Antibody variants against the ubiquitin-like domain of rice phosphatidylinositol 4-kinase gamma 4

The target was the ubiquitin-like domain of phosphatidylinositol 4-kinase gamma 4 from Oryza sativa subsp. japonica.

Target sequence: IVIFLAMPGVAPMPMRVLHSDSVASVKLRIQQFKGFVTTKQRLVFSGHELSLNNSHVRDYGLTDGNVLHLVVR

Starting antibody Fv, numbered sequentially along each chain: VH: EVQLVQSGAEVKKPGESLKISCKGSGYSLRYAFIGWVRQMPGKGLEWMGIIEFSDSDTRYSPSFQGQVTISADKSITTAYLQWSSLKASDTAMYYCARMDILDPGMYWGQGTLVTVSS VL: DIVMTQTPLSSPVTLGQPASISCRSSQSLQHENAPPLLSWLQQRPGQPPRLLIYDVSNRASGVPDRFSGSGAGTDFTLKISRVEAEDVGVYYCMQSTFNPTTFGGGTKVEIK

Backbone model:
Amino acid sequence: IVIFLAMPGVAPMPMRVLHSDSVASVKLRIQQFKGFVTTKQRLVFSGHELSLNNSHVRDYGLTDGNVLHLVVR
Amino acid sequence: EVQLVQSGAEVKKPGESLKISCKGSGYSLRYAFIGWVRQMPGKGLEWMGIIEFSDSDTRYSPSFQGQVTISADKSITTAYLQWSSLKASDTAMYYCARMDILDPGMYWGQGTLVTVSS
Amino acid sequence: DIVMTQTPLSSPVTLGQPASISCRSSQSLQHENAPPLLSWLQQRPGQPPRLLIYDVSNRASGVPDRFSGSGAGTDFTLKISRVEAEDVGVYYCMQSTFNPTTFGGGTKVEIK
């Protein structure tokens, strides 16, 4: 699926994610391309933080075209 | 489909400035990242830094921070690597590589040989 | 920075025989259950690098299945099941799990 990563003050950035990809895998890709350390990333979907890094992205209900909000602590 | 074409070889003297280019085609600029890699004669590969075309967000490897400038002009799909004052130790082959957060592929330019000699 | 150490430095191989290249990182590239962002590149003589393997074990498009990658933690391996003449060149491991991206020192594969 393609999701959109929303960060404050920038246009949403698309990211290719497999439904079976873990939250950890998504955070690693964000670290690679944007430089934010994984432990400082907070990912939020529909008001809920994806706090379980080893959970699959699909376990949080993401589908193609959804927006995932990134907050950097 | 994806092609990166780099500017031609350069022969320079120490202290001169230089700006080399990496022009891309066959992909969307909106989500593309260009990395720069140095290969000194007879040596391995060294990561220099990366730039995001969409917002010109640039990150440097620590050993290259302040030594070079990475920039982009998205209107012509081109990334740049430049030196304000070349040193003989800058003699190397320089590659650009395109990465994309949507695509696991990695596509390389043909390289630009920079020779700096007194 | 993560130091990537490759062995051997040179691997002369009889045509049609296997080759194995090792890459070790100075610290674990494992982050939770995510595959390490570890890649293998091939640089044929006089050519730019080419992506062979990404995320430890995934072959890039157009890469023959005689190339395979494996490993975890600090230890990673590229195998060529039957070396062909076109496989001559230098192979690099590349990690992007932690910034900055770093490369191994390279392993030269040549036909003896």
């Amino acid at each position: 699926i393609v999701i959109f990563l929303a960060m404050p003050g920038v246009a949403p950035m698309p990211m290719r994610v497999l439904h079976s990809d873990s939250v950890a895998s998504v955070k690693l890709r964000i670290q690679q391309f944007k430089g934010f350390v994984t432990t400082k990333q907070r990912l939020v979907f529909s008001g809920h933080e994806l706090s379980l890094n080893n959970s699959h992205v699909r376990d949080y209900g993401l589908t193609d075209g959804n927006v995932l909000h990134l907050v950097v602590r | 489909e994806v092609q990166l074409v780099q500017s031609g070889a350069e022969v320079k003297k120490p202290g001169e400035s230089l700006k080399i280019s990496c022009k891309g085609s066959g992909y969307s600029l909106r989500y593309a990242f260009i990395g720069w890699v140095r290969q000194m004669p007879g040596k391995g590969l060294e990561w220099m830094g990366i730039i995001e075309f969409s917002d010109s967000d640039t990150r440097y490897s620590p050993s290259f921070q302040g030594q070079v400038t990475i920039s982009a002009d998205k209107s012509i799909t081109t990334a740049y690597l430049q030196w304000s004052s070349l040193k003989a130790s800058d003699t190397a082959m320089y590659y650009c590589a395109r990465m994309d957060i949507l695509d696991p592929g990695m596509y390389w330019g043909q390289g630009t040989l920079v020779t700096v000699s007194s | 920075d993560i130091v990537m150490t490759q062995t051997p430095l040179s691997s002369p191989v009889t045509l049609g025989q296997p080759a194995s290249i090792s890459c070790r990182s100075s610290q674990s590239l494992q982050h939770e259950n995510a595959p390490p962002l570890l890649s293998w590149l091939q640089q044929r003589p006089g050519q730019p690098p080419r992506l062979l393997i990404y995320d430890v074990s995934n072959r890039a498009s157009g890469v023959p299945d005689r190339f395979s990658g494996s490993g975890a933690g600090t230890d990673f391996t590229l195998k060529i099941s039957r070396v062909e003449a076109e496989d001559v060149g230098v192979y690099y491991c590349m990690q992007s799990t932690f910034n900055p991206t770093t490369f191994g020192g390279g392993t030269k594969v040549e036909i003896k």

Every structure and outcome here comes from a computer prediction, and none was measured in a lab.

1. VH F33D + VL F98I made predicted binding weaker than in the starting design, which was the first reference. VH F33 had rested against target F33, while VL F98 only grazed target Q31. The variant could not be placed reliably on the target, so its contacts are unknown. Putting a charge into an aromatic contact may have been costly.

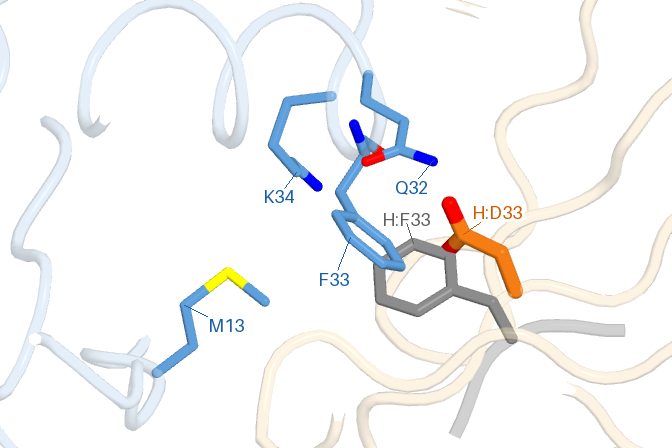
VH F33D near target F33 and K34, with the old side chain in gray, the new one in orange and target residues in blue. In every panel, a dashed line is a polar contact in that particular model; a bond that most other predictions lack is treated as absent in the text.

2. With VH E52D + VL F98Y, computed binding went up, and this variant became the reference. The shorter acid kept the salt bridge to target K34, and VH F33 now also packed against that lysine. VL Y98 still only brushed target Q31. A snugger fit around the lysine is plausible, but neither mutation was tested alone.

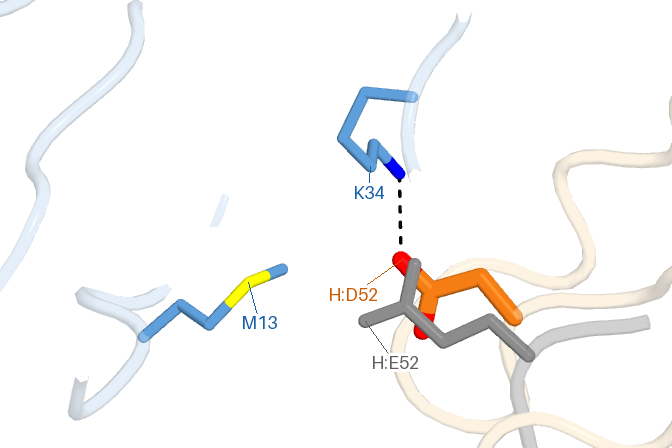
VH E52D beside target M13 and K34.

3. VH F33S + VL N33D was predicted to be deleterious. Serine still touched target F33 but lost the ring's contacts with target M13 and K34. Target M13 also lost VH I101 and gained VH Y31 as a partner. VL D33 held on to target N54 but gave up the hydrogen bond to target S22, so either mutation could have hurt.

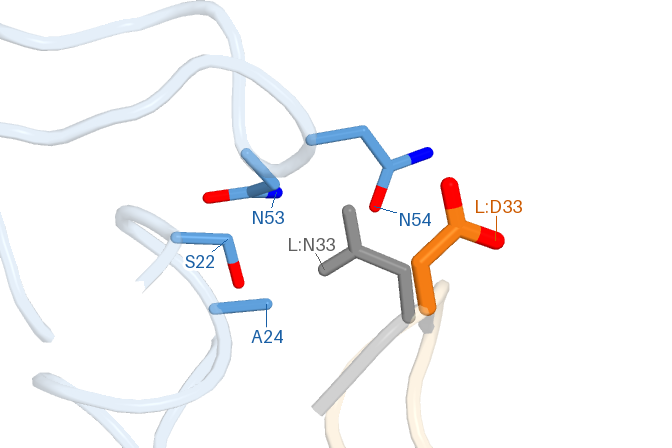
VL N33D near target S22, N53 and N54.

4. VL H31Y + S96R left predicted binding about the same, and the reference stood. Tyrosine kept the packing against target L28 and T38, added target A24, and hydrogen-bonded to target N53 instead of T38, perhaps an even trade. Arginine lay against target Q32 as serine had.

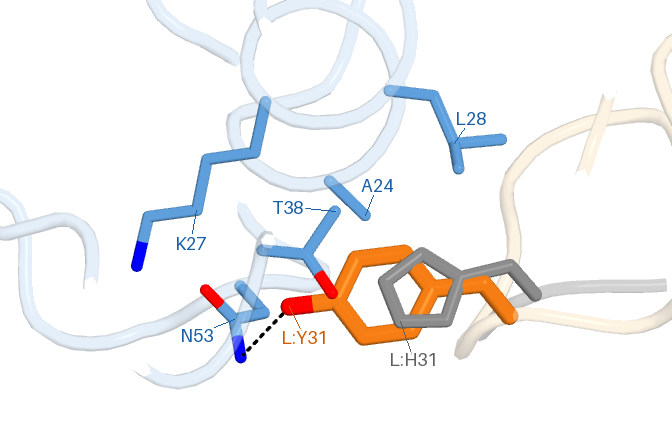
VL H31Y among target A24, L28, T38 and N53.

5. VH D100T strengthened the modelled interaction and was carried forward. Both side chains only skimmed target F33. Elsewhere, VH Y31 gained contact with target M13, and VH L102 lost a backbone hydrogen bond to target R16. These contacts do not clearly explain the gain, though removing a charge beside a hydrophobic patch may have helped.

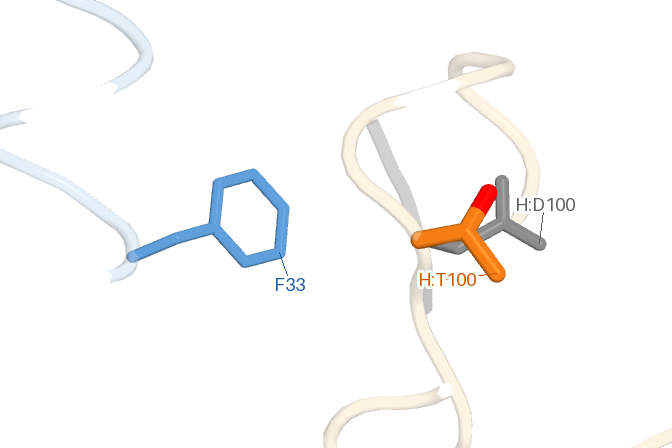
VH D100T next to target F33.

6. Computed binding went down with VH D52N. Aspartate had formed a salt bridge with target K34, whereas asparagine hardly reached target K34 or M13. The two side chains are nearly the same size, which suggests that the negative charge mattered.

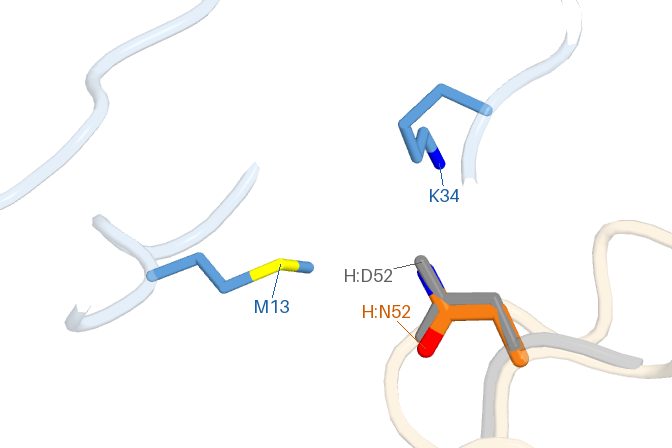
VH D52N beside target M13 and K34.

7. VL Y98S was predicted to be neutral and was not kept. Tyrosine's marginal touch on target Q31 gave way to no stable contact, and VL H31 lost its hydrogen bond to target T38. The ring at VL 98 apparently contributed little.

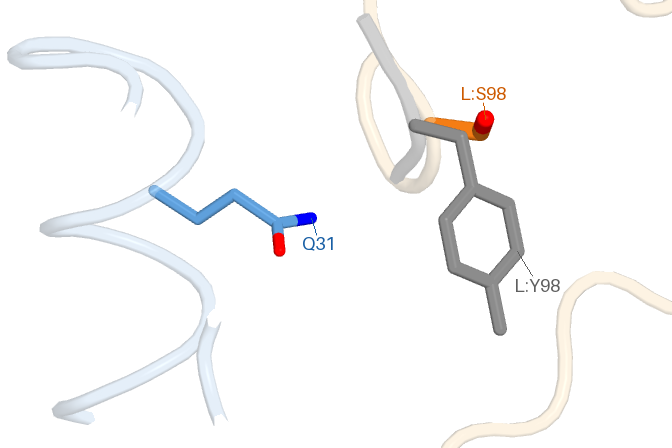
VL Y98S near target Q31.

8. Predicted binding was weaker with VH T100H. Histidine, like threonine, only grazed target F33, so the contacts offer no explanation. Its bulkier ring may have fitted poorly within CDR-H3.

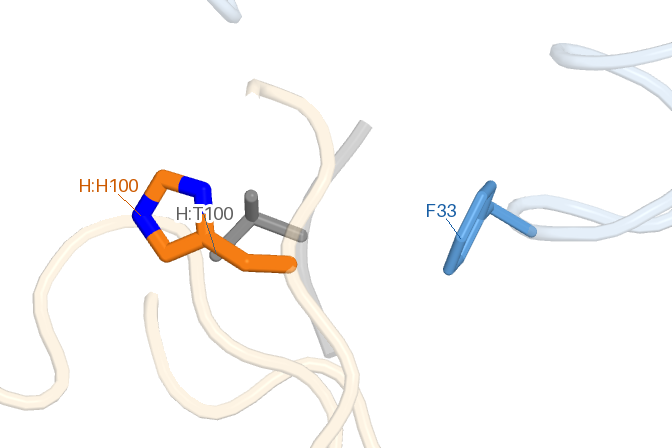
VH T100H next to target F33.

9. VH T100A made no real difference to computed binding, so threonine stayed. Alanine was just as peripheral to target F33, although VH I50 now packed against that residue. The threonine hydroxyl seemed dispensable.

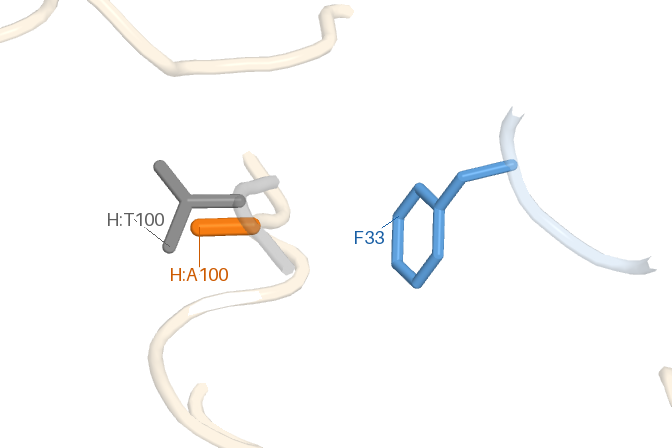
VH T100A next to target F33.

10. With VL N99L, the modelled interaction held steady and the reference was unchanged. Asparagine in CDR-L3 had hydrogen-bonded to the backbone of target Q31. Leucine's side chain cannot do that, but it leaned on the same residue, which may have compensated.

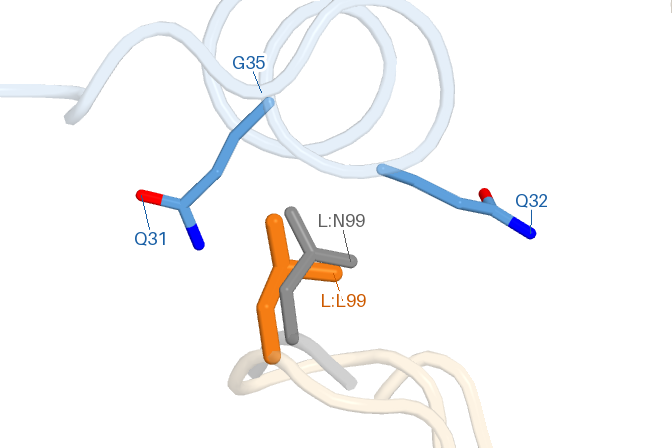
VL N99L near target Q31, Q32 and G35.

11. VH T100V was predicted to be neutral and was set aside. Valine, similar in shape to threonine, made the same glancing contact with target F33. Threonine, alanine and valine all fared better than aspartate or histidine, suggesting a preference for small, uncharged residues here.

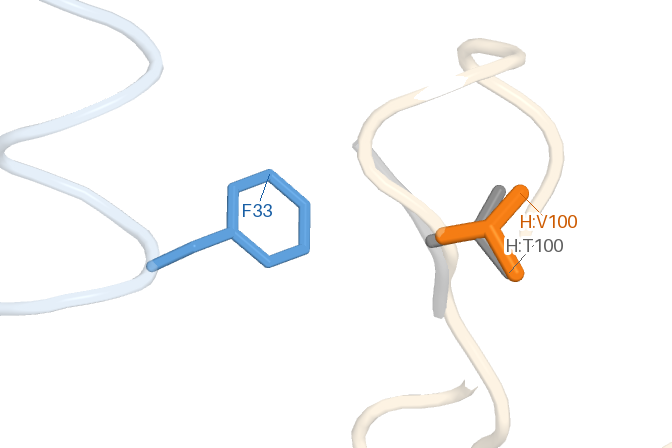
VH T100V next to target F33.

12. VH D57R + VL H31A lowered computed binding. Arginine gave up the salt bridge to target K34, which would repel it, and found no lasting contact. Alanine lost histidine's packing and hydrogen bond with target T38 and scarcely reached target L28. Next door, VL E32 lost contact with target N53, and the hydrogen bonds of VL N33 rearranged. Both sites lost contacts, so the blame cannot be assigned.

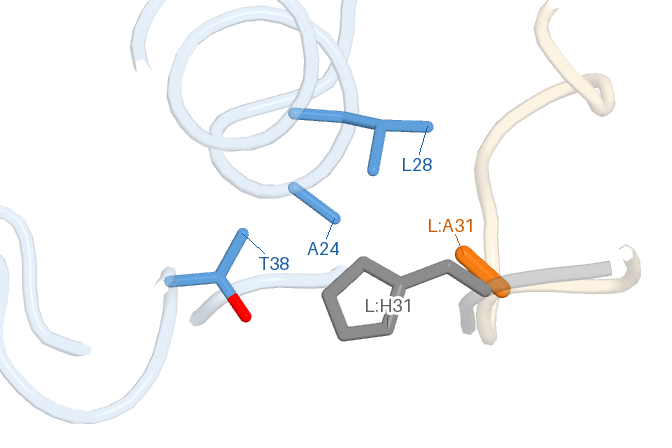
VL H31A near target A24, L28 and T38.

13. The modelled interaction got weaker with VL T97M + N99Y. Methionine preserved threonine's packing on target L28 and its backbone hydrogen bond to target Q31. Tyrosine lost asparagine's bond to the target Q31 backbone and, unlike leucine, offered no packing in return. That may explain the drop, though the mutations were not separated. VL H31 also lost its hydrogen bond to target T38.

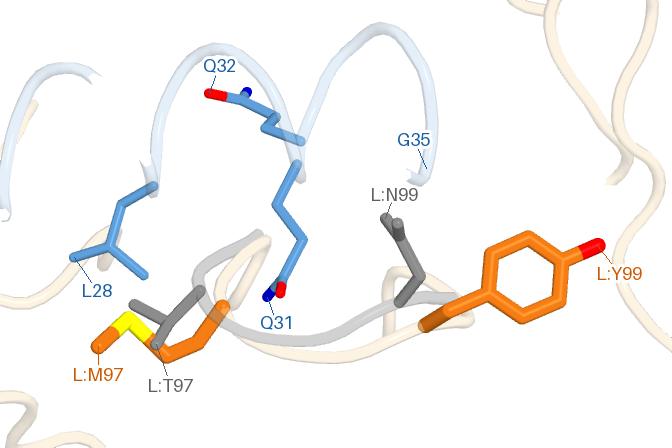
VL T97M + N99Y near target L28, Q31 and Q32.

14. VH L102D + VL L37T weakened predicted binding. VH L102 had covered target V2, P14, M15 and R16, while aspartate packed only against P14 and hydrogen-bonded to the R16 backbone. VL T37 lost target L28 and barely met target Q32, and VL T97 also slipped off target L28. New polar contacts, including a backbone hydrogen bond from VH I101 to target R29, apparently could not replace the lost hydrophobic packing.

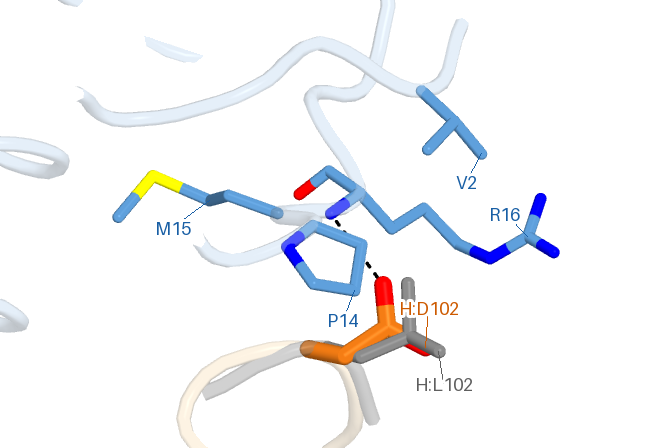
VH L102D against target V2, P14, M15 and R16.

15. VH F33L was predicted to be deleterious. Phenylalanine had spanned target M13, F33 and K34, but leucine reached only target F33. A regained backbone hydrogen bond from VH L102 to target R16 did not make up the difference. This CDR-H1 position seemed to need the breadth of a ring as well as hydrophobicity.

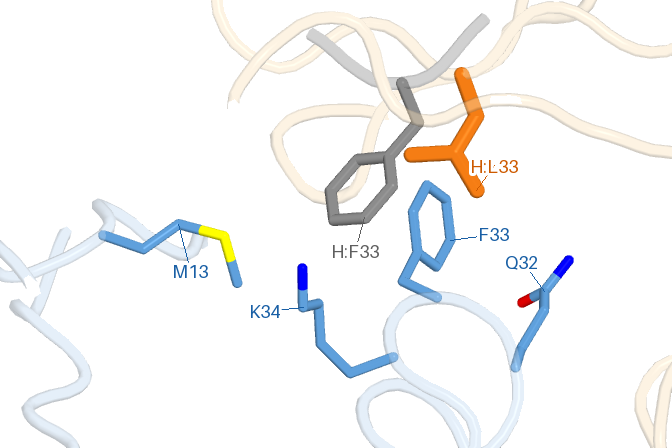
VH F33L among target M13, F33 and K34.

16. With VH Y31R, computed binding went down. Tyrosine had lain against target M13 and P14, whereas arginine only brushed target P12. A flexible, charged side chain was probably a poor match for this nonpolar stretch of strand.

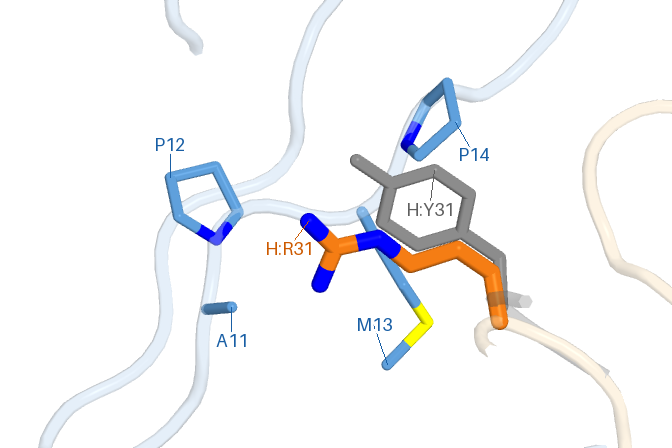
VH Y31R near target P12, M13 and P14.

17. VH I101M gave stronger predicted binding and became the reference. Methionine kept isoleucine's contacts with target M13, M15 and F33, though not target R29. Its backbone now hydrogen-bonded to the backbone of target R16, and VH L102 also gained a backbone bond to that residue. The unbranched side chain may have let CDR-H3 settle against the target strand.

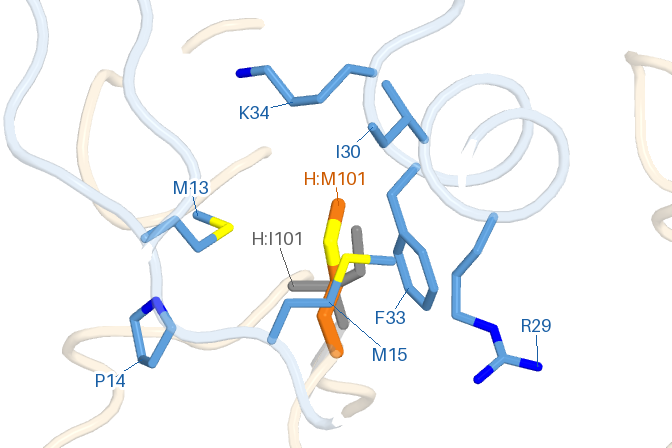
VH I101M among target M13, M15, R29 and F33.

18. VH D57Y + VL A34L made the modelled interaction weaker. Tyrosine replaced the salt bridge to target K34 with a faint touch. Leucine added target L28 to alanine's contacts with target A24 and S25, but neighboring VL N33 lost hydrogen bonds to target S22 and N54. The missing charge, a displaced CDR-L1 or both could have been responsible.

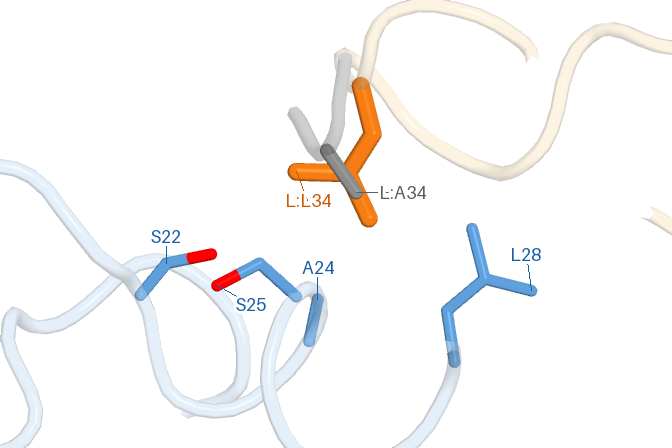
VL A34L near target S22, A24, S25 and L28.

The best design was variant 17, which carried VH E52D + D100T + I101M and VL F98Y. Its predicted binding was far stronger than that of the starting design, and its interface was modelled with confidence.

Final sequence: VH: EVQLVQSGAEVKKPGESLKISCKGSGYSLRYAFIGWVRQMPGKGLEWMGIIDFSDSDTRYSPSFQGQVTISADKSITTAYLQWSSLKASDTAMYYCARMTMLDPGMYWGQGTLVTVSS VL: DIVMTQTPLSSPVTLGQPASISCRSSQSLQHENAPPLLSWLQQRPGQPPRLLIYDVSNRASGVPDRFSGSGAGTDFTLKISRVEAEDVGVYYCMQSTYNPTTFGGGTKVEIK

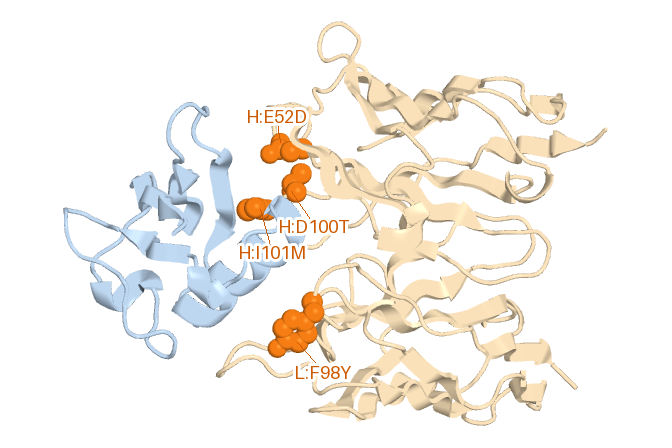
The final complex, with the target in pale blue, the binder in pale orange and side chains that differ from the start as orange spheres.

The predictions favor a binder that covers target M13, P14, M15 and F33 with hydrophobic side chains: aromatic rings at VH 31 and 33, methionine at VH 101 and leucine at VH 102. Beside them, VH 100 is best kept small and uncharged. Target K34 is best met by acids, here aspartates at VH 52, 55 and 57 in CDR-H2, although VH 55 was never varied.

In VL, where the evidence comes mostly from paired mutations, the predictions favor a ring at position 31 and leucine at 37 against target L28, with VL N33 hydrogen-bonding to target S22 and N54. VL 96 and 98 appear more permissive, and VL 99 accepts asparagine or leucine against target Q31. The changes to avoid are removing acids around target K34, shrinking VH F33, putting charges on the hydrophobic patch and disturbing the hydrogen bonds of VL N33.